# An antibody Fv against an arthropod collagen alpha-1(XI) chain-like protein

The target was an arthropod collagen alpha-1(XI) chain-like protein, possibly a single domain of it. Its site consisted mostly of loops, with two arginines among hydrophobic side chains and exposed backbone.

Target sequence: MPYDAVYVYCNMSSGGETCVFPDIHSSQMPNIPWRKEGDKTDWYSNLRGGFKITYETVGPVQMNFLRLLSQNGYQNFTYTCINSAAWFNAKSNSYDMAVKFMGENSIQFSSEQGSPKVDVLVDGCKTRKSKSETVFEIRTNKLDSLPLTDFYPIDYGLPHQAFGFEVGPVCFK

Starting Fv: VH: QVQLVQSGAEVKKPGASVKVSCETSGYSFKYYEISWVRQAPGHGLEWMGWISPLKGDTNYAQKLQGRVTMTTDTSTSTAYMELRSLRSDDTAVYYCARAPPPQFYLDYWGQGTLVTVSS VL: DIQMTQSPSSVSASVGDRVTITCRASQGISSYLAWFQHKPGKAPKLLIYAASSLHSGVPSRFSGSGSGTDFTLTISSLQPEDFATYYCQQYDKDPYTFGQGTRLEIK

Folding the sequences together gives this model.
């Protein structure tokens, strides 16, 4: 077997889960104003100055071995905001401004009916007011849908609006 | 501690090319755009274009299309601007400047490079 | 192209004076306006971005205001080191044009 050992974080206090952190340069962005080109939105990685979330410390072969050895996986994503809805929009009483996520194999996570499940642990951004955050958790037994590689922000572009993010490790067990 | 250090002054003849370097330090180079700005003697500042080291895309001022090429070398954290088919009115001080996402205002500048095109 | 017009072209003032420089855009640029200080033989130095946000390390006597088309840079109490040429720049739409500059001389 001509490949290196896999170096991962093991959390024995939570039942022996194995976690892979995103590469540090792609794992977060400060909560700052973004301009929107006209009325157009796009995936974060396609925005001018945007980037994909990467996991190159492990590589694709080792990541796939972790999936094959596991039954379940999860990953958290924190959206930070100023006057920017992340999931529920309390003003419109709807999910019209809900962020989307991109996982592996082009699998998307959204608020739409039929989407893979998205758990919202805290939804501080729903009131579209002062600095807050919304914490997402993607938990699934479809491990080929993880990790998250991108997201699709909607509610930004005005001078008084801002968003940022922080990507948690992808964990398998 | 963000620094942008440019190559030295150059004297060129009309029709030649010049390539100015901009070596950066003190920040994560590939995640910030580099803009190039010039100032001819007795004139104001003129924006020339920007480059993204991460994505490799560029945006050049329309009046310079076809004559300018901007490149980067991520391994040395260095940006380059090449201006071809030089004319006497290209005599200027050329600056590089860093542009942080997502708004891209020019926060830190190089010291400038004088390029003289003698007629 | 968005034309940026500064006023006045030059101003002569004493230490301690309040100085106001204006910048007008030929079309709306929201708040995508920066102010720069440029001294002979030096690189331009960013003072203000987003029309009113003070850049790190810039003295609080500098302030900016405005949105849309009309913008103002104010120096509340002029100091000897403020002798320079001041430029505004719009960074809303390509090409990202500068004003013609305002030369500030200290009496």
């Amino acid at each position: 077997m001509p490949y290196d050992a896999v170096y991962v974080y093991c959390n024995m206090s939570s039942g022996g889960e194995t976690c892979v952190f995103p590469d540090i340069h792609s794992s977060q962005m400060p909560n700052i104003p973004w301009r929107k080109e006209g009325d157009k939105t796009d995936w974060y990685s396609n925005l001018r100055g945007g980037f994909k979330i990467t996991y190159e410390t492990v590589g694709p072969v080792q990541m796939n071995f972790l999936r094959l050895l596991s039954q379940n996986g999860y990953q958290n994503f924190t959206y930070t905001c100023i006057n920017s809805a992340a999931w529920f929009n309390a003003k419109s009483n709807s999910y019209d401004m809900a962020v989307k996520f991109m996982g592996e194999n082009s699998i998307q996570f959204s608020s739409e009916q039929g989407s893979p499940k998205v758990d919202v642990l805290v939804d501080g951004c729903k009131t579209r007011k002062s600095k807050s955050e919304t914490v997402f958790e993607i938990r699934t037994n479809k491990l080929d849908s993880l990790p998250l590689t991108d997201f699709y922000p909607i509610d930004y572009g005005l001078p008084h609006q801002a968003f940022g993010f922080e990507v948690g490790p992808v964990c398998f067990k | 501690q963000v620094q942008l250090v440019q190559s030295g002054a150059e004297v060129k003849k009309p029709g030649a090319s010049v390539k100015v370097s901009c070596e950066t330090s003190g920040y994560s180079f590939k995640y910030y755009e580099i803009s190039w700005v010039r100032q001819a003697p007795g004139h104001g500042l003129e924006w020339m274009g920007w480059i993204s080291p991460l994505k490799g895309d560029t945006n050049y001022a329309q009046k310079l299309q076809g004559r300018v090429t901007m490149t980067t070398d991520t391994s040395t954290s260095t940006a380059y601007m090449e201006l071809r088919s030089l004319r006497s009115d290209d005599t200027a001080v050329y600056y590089c400047a860093r542009a942080p996402p997502p708004q891209f205002y020019l926060d830190y500048w190089g010291q400038g490079t004088l390029v003289t095109v003698s007629s | 192209d968005i034309q940026m017009t500064q006023s006045p072209s030059s101003v002569s003032a004493s230490v301690g004076d309040r100085v106001t420089i204006t910048c007008r855009a030929s079309q709306g640029i929201s708040s995508y306006l920066a102010w720069f200080q440029h001294k002979p033989g030096k690189a331009p130095k960013l003072l203000i971005y987003a029309a009113s946000s003070l850049h790190s390390g810039v003295p609080s006597r500098f302030s900016g205001s405005g949105s849309g088309t009309d913008f103002t840079l104010t120096i509340s109490s002029l100091q000897p080191e403020d002798f320079a040429t001041y430029y505004c720049q719009q960074y809303d739409k390509d090409p990202y044009t500068f004003g013609q500059g305002t030369r500030l001389e200290i009496k």

All structures and binding effects described here were computed, not measured in a laboratory. Binder residues carry H: or L: for the heavy or light chain, target residues have no prefix, and numbering is sequential along each chain.

Initially, Arg48 was surrounded by H:Glu33, H:Trp50, H:Phe104 and L:Tyr96, while Arg35 hydrogen-bonded to the backbones of H:Gln103, L:Tyr91 and L:Asp92.

## The CDR3 loops

Take first L:D92R with L:K93R, which was predicted to hurt binding badly. L:Arg92 kept the backbone hydrogen bond to Arg35, and position 93, previously without steady contact, only grazed Arg35 and Glu37. Extra positive charge near Arg35 may have outweighed a new salt bridge between L:Asp94 and Arg48.

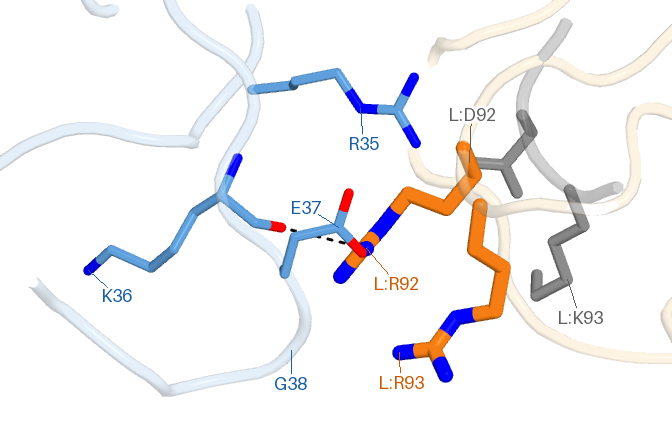
L:D92R and L:K93R beside Arg35, Lys36 and Glu37, with old side chains gray, new ones orange and target residues blue. The close-ups each come from a single predicted structure, whose polar contacts are dashed; the text goes by what most predictions agree on, which may be fewer bonds.

H:P101T with H:Q103V yielded a binder modelled to grip far less firmly than the incumbent, still the starting Fv. Threonine lay against Gly49 as proline had, while valine traded the backbone bond to Arg35 for contact with Pro33. Two beta-branched residues may have reshaped CDR-H3, since H:Phe104 also left Gly49.

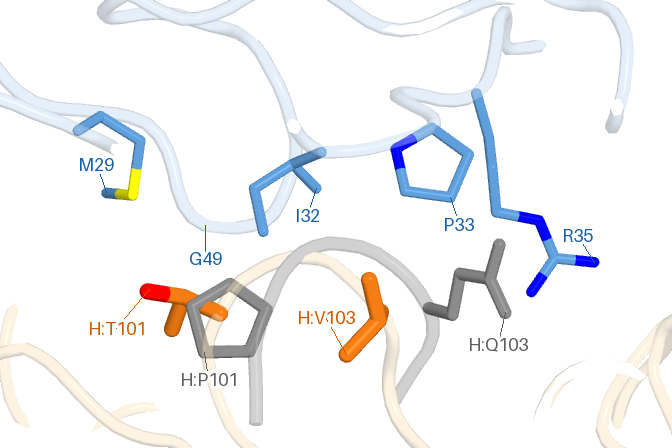
H:P101T and H:Q103V with Pro33, Arg35 and Gly49.

## CDR-H2, the CDR1 loops and their neighbours

The variant combining H:S52F, L:S30Y and L:S31N was expected to bind more tightly, and became the incumbent. The serines had made little or no contact. Now H:Phe52 covered Gly49, L:Tyr30 rested on Pro159, and L:Asn31 brushed that proline. Aromatic faces suit both exposed glycine and proline rings, though no single change could be credited.

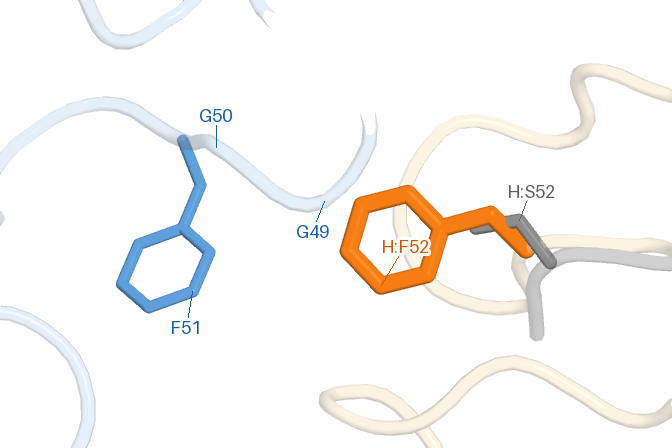
H:S52F with Gly49, Gly50 and Phe51.

Introducing H:Y31S with L:Y91K brought a steep decline in predicted binding. Serine gave up the tyrosine's packing against His25 and Phe51. L:Lys91 lost the backbone bond to Arg35 and placed a positive charge near Arg48. Lost packing, repulsion or both could have been responsible.

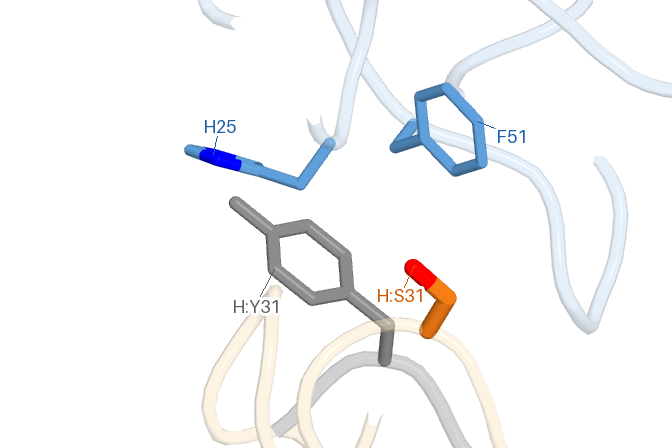
H:Y31S with His25 and Phe51.

Once H:F52Y and L:Y32D were in the sequence, computed affinity was much lower. H:Tyr52 stayed on Gly49 and added hydrogen bonds to the Gly49 and Gly50 backbone. L:Asp32 replaced a loosely touching ring with a salt bridge to Arg35, but that arginine lost its bonds to the H:Gln103 and L:Asp92 backbones. The new polar contacts perhaps failed to repay the cost of shedding water.

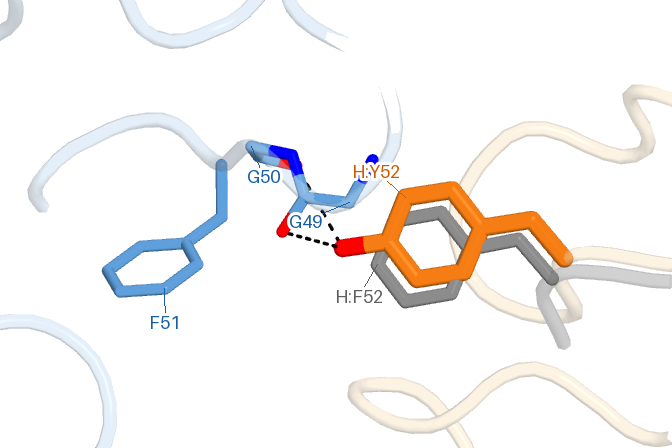
H:F52Y with Gly49, Gly50 and Phe51.

## Around Arg35 and Arg48

The predicted effect of L:D92R alone was about neutral, and it was not kept. Its bond to Arg35 survived, plausibly because it used the binder's backbone. H:Gln103 exchanged its bond to Arg35 for one to the Pro33 backbone, suggesting that the former was replaceable.

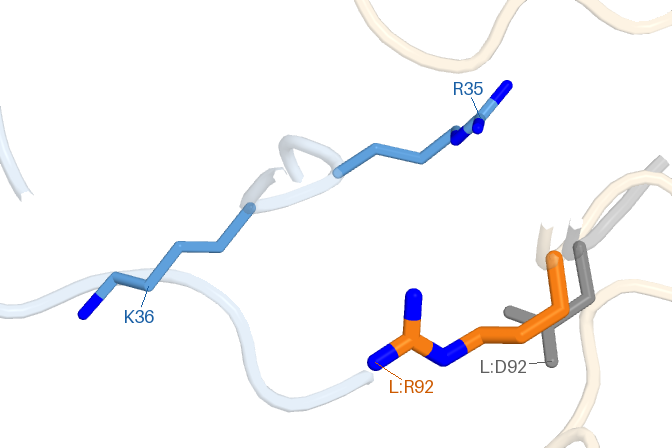
L:D92R with Arg35 and Lys36.

Consider next H:G56D, L:N31S and L:Y91D, which together hurt modelled binding. Heavy position 56 made no steady contact either way, and L:Ser31 lost the light touch on Pro159. L:Asp91 kept its backbone bond to Arg35 and added a salt bridge, while L:Asp92 lost its own backbone bond. Charge pairing may have been a poor substitute for the tyrosine ring.

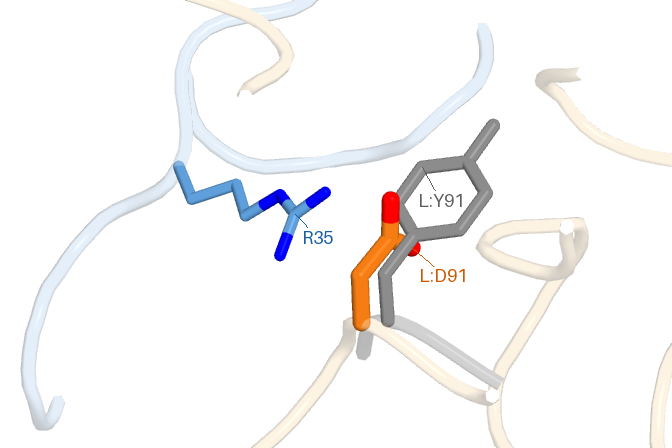
L:Y91D with Arg35.

Combining H:S28P, H:F104Y and L:Y30A yielded a far weaker predicted grip than the incumbent's. Proline lost the serine's contact with His25, and alanine no longer reached Pro159. H:Tyr104 stayed against Arg48 and bonded to its backbone, but left Gly49. One added hydrogen bond apparently could not offset the scattered packing losses.

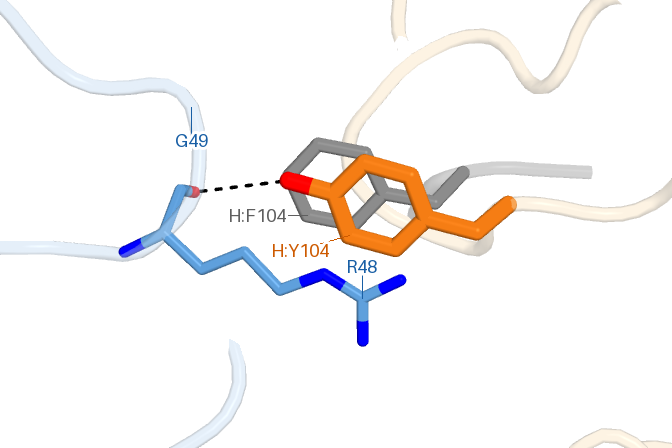
H:F104Y with Arg48 and Gly49.

The H:F52N and H:P102W variant was expected to bind less tightly than the incumbent. Asparagine scarcely reached Gly49, which phenylalanine had covered. Tryptophan extended the proline's contacts with Ile32 and Trp34 to Gln28, Met29 and Pro30, and hydrogen-bonded to Tyr44 and the Gly49 backbone. Its bulk may have displaced neighbours, as H:Gln103 and L:Tyr91 lost their backbone bonds to Arg35.

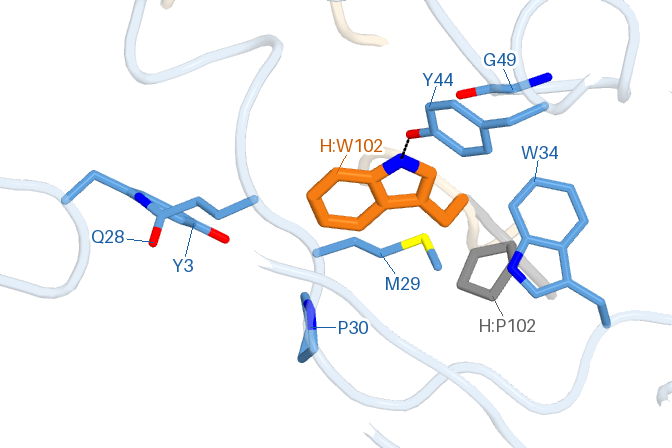
H:P102W with Gln28, Met29, Pro30, Trp34, Tyr44 and Gly49.

## Position 32 of CDR-L1

Introducing L:Y32S alone gave a large decline in computed binding. Tyrosine had only skimmed Pro33, Arg35 and Pro159, and serine made no steady contact. Yet Arg35 lost its bonds to the backbones of H:Gln103, L:Tyr91 and L:Asp92, while gaining a salt bridge to the last. The ring had probably helped position that arginine.

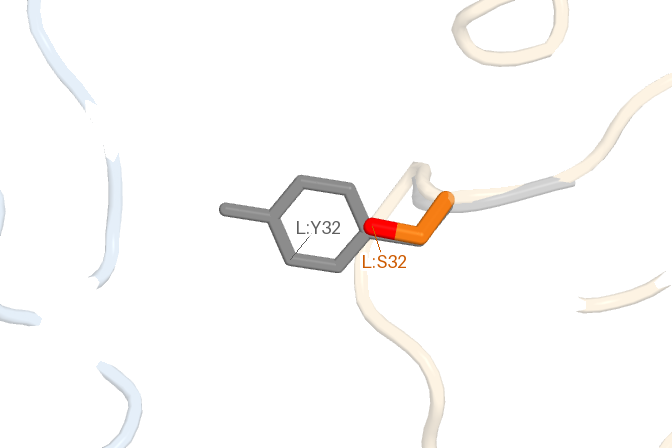
L:Y32S, with the old binder laid onto the new pose and no target residue close enough to draw.

Once L:Y32W was in place, predicted affinity was higher, and this variant became the incumbent. The larger indole packed against Pro33 and Arg35, where tyrosine had merely touched. H:Pro102 also gained Met29, and H:Gln103 bonded to the Pro33 backbone. Alongside the serine and aspartate variants, this suggested a preference for broad aromatic surface here.

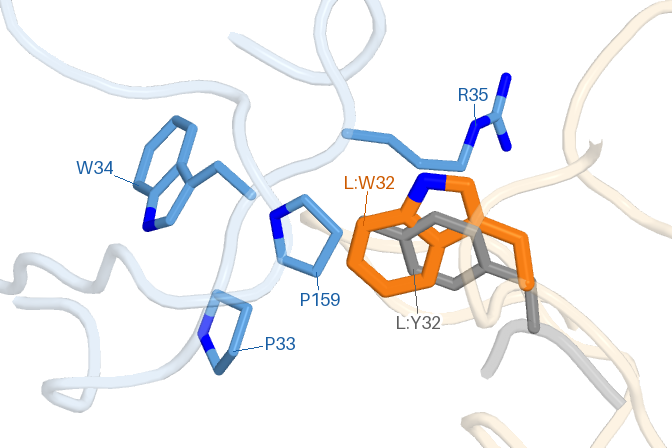
L:Y32W with Pro33, Trp34, Arg35 and Pro159.

## CDR-H3 and CDR-H1

The modelled effect of H:P102Y was strongly detrimental. Tyrosine retained the contacts with Met29, Ile32 and Trp34 and added Gly49, but H:Pro101 left Met29 and H:Ser28 left His25. As with tryptophan here, a large ring may have fitted less well than a compact proline that constrained the loop.

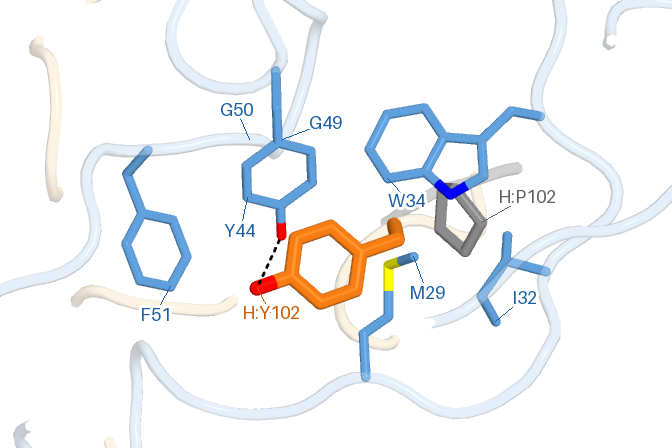
H:P102Y with Met29, Ile32, Trp34 and Gly49.

Turn to H:K30F, which left predicted binding essentially unchanged and was not retained. Neither side chain made steady contact with the target, which probably explained the indifference.

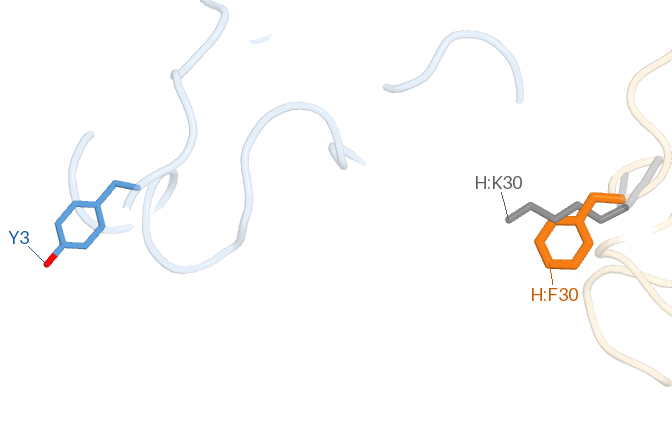
H:K30F with target Tyr3.

## CDR-L3 and the wider interface

L:Y96W yielded a binder computed to grip less firmly than the incumbent. Tyrosine had hydrogen-bonded to Arg48, whereas tryptophan only leaned against it, and H:Pro102 lost Met29. The hydroxyl seemed to matter more here than ring size.

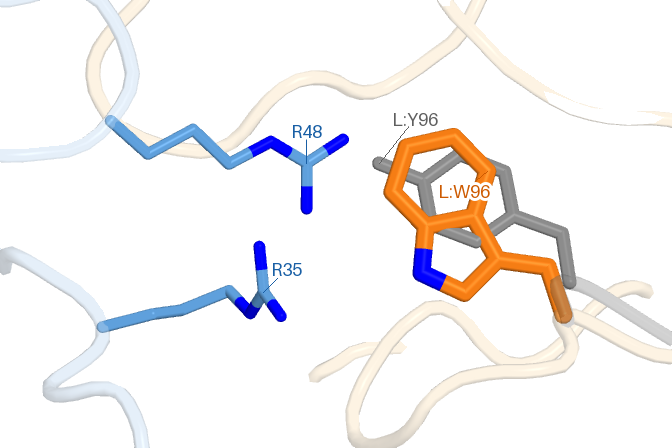
L:Y96W with Arg35 and Arg48.

The L:D92R and L:K93R variant, now built on the current incumbent, was expected to bind more tightly and replaced it. L:Asp92 had by then only grazed Arg35, and L:Lys93 had no steady partner. L:Arg92 bonded to the Lys36 backbone, L:Arg93 lay against Glu37, and H:Pro102 gained a backbone-to-backbone bond with Arg35. The same pair had fared badly in the starting Fv, so the intervening changes presumably let these arginines reach different partners.

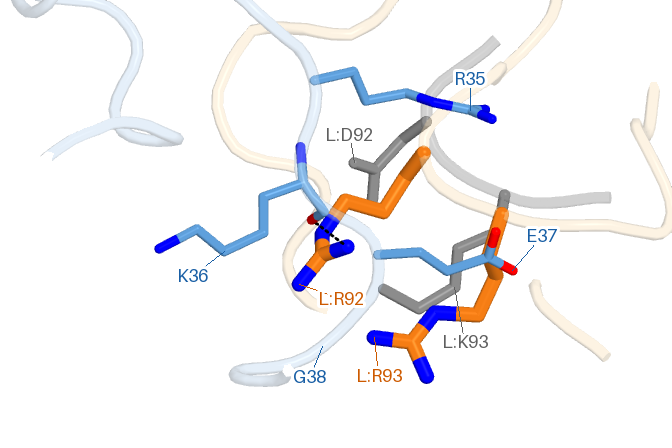
L:D92R and L:K93R with Arg35, Lys36 and Glu37.

Introducing H:K55H, H:P101I and L:W32E together brought a severe decline in predicted binding. H:Lys55 had bonded to the backbones of Ser45, Leu47 and Gly50, H:Pro101 had brushed Met29, and L:Trp32 had covered Pro33, Trp34 and Arg35. The variant could not be placed reliably on the target, so blaming the lost lysine or indole remained conjecture.

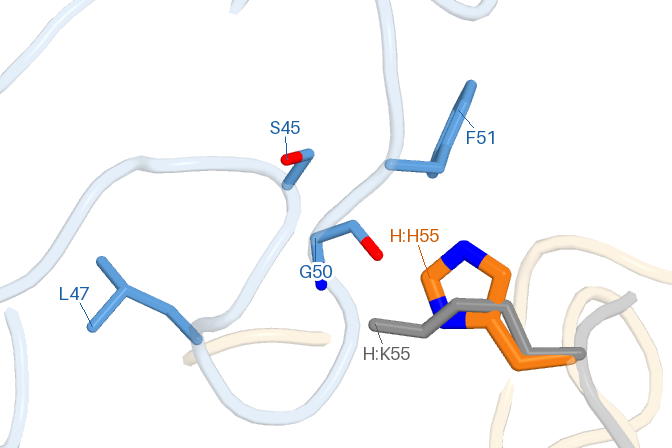
H:K55H with Ser45, Leu47, Gly50 and Phe51, the variant laid onto the earlier design's pose.

## The whole interface

The best design carried H:S52F, L:S30Y, L:S31N, L:Y32W, L:D92R and L:K93R. It was predicted to bind far better than the start, with a confidently modelled interface.

Final Fv: VH: QVQLVQSGAEVKKPGASVKVSCETSGYSFKYYEISWVRQAPGHGLEWMGWIFPLKGDTNYAQKLQGRVTMTTDTSTSTAYMELRSLRSDDTAVYYCARAPPPQFYLDYWGQGTLVTVSS VL: DIQMTQSPSSVSASVGDRVTITCRASQGIYNWLAWFQHKPGKAPKLLIYAASSLHSGVPSRFSGSGSGTDFTLTISSLQPEDFATYYCQQYRRDPYTFGQGTRLEIK

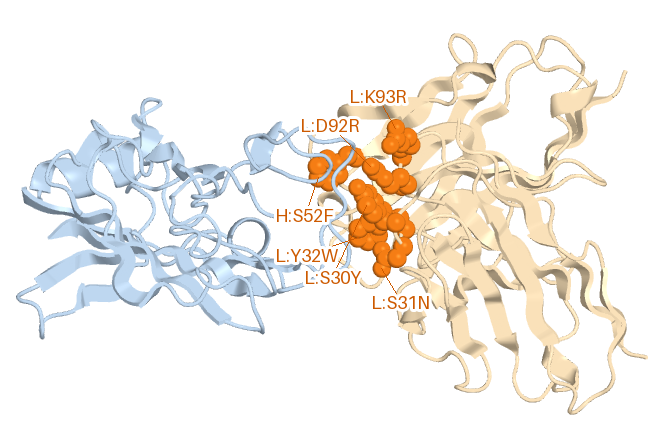
The final complex, with the target pale blue, the binder pale orange and side chains differing from the start as orange spheres.

The predictions favored aromatic surface against the target's loops, most clearly L:Trp32 over Pro33 to Arg35. Grouped changes also supported H:Phe52 on Gly49, L:Tyr30 on Pro159, H:Tyr31 on His25 and Phe51, and L:Tyr91 beside Arg35. Around Arg48, the favored designs kept acidic H:Glu33, the rings of H:Trp50 and H:Phe104, and the hydrogen bond from L:Tyr96. They also kept compact H:Pro102 against Ile32 and Trp34, and H:Lys55 bonded to exposed backbone. Arginines at light positions 92 and 93 helped only after the CDR-H2 and CDR-L1 changes.

The predictions disfavored enlarging H:Pro102 or L:Tyr96, and replacing interface rings with small or charged residues, even when a salt bridge to Arg35 resulted.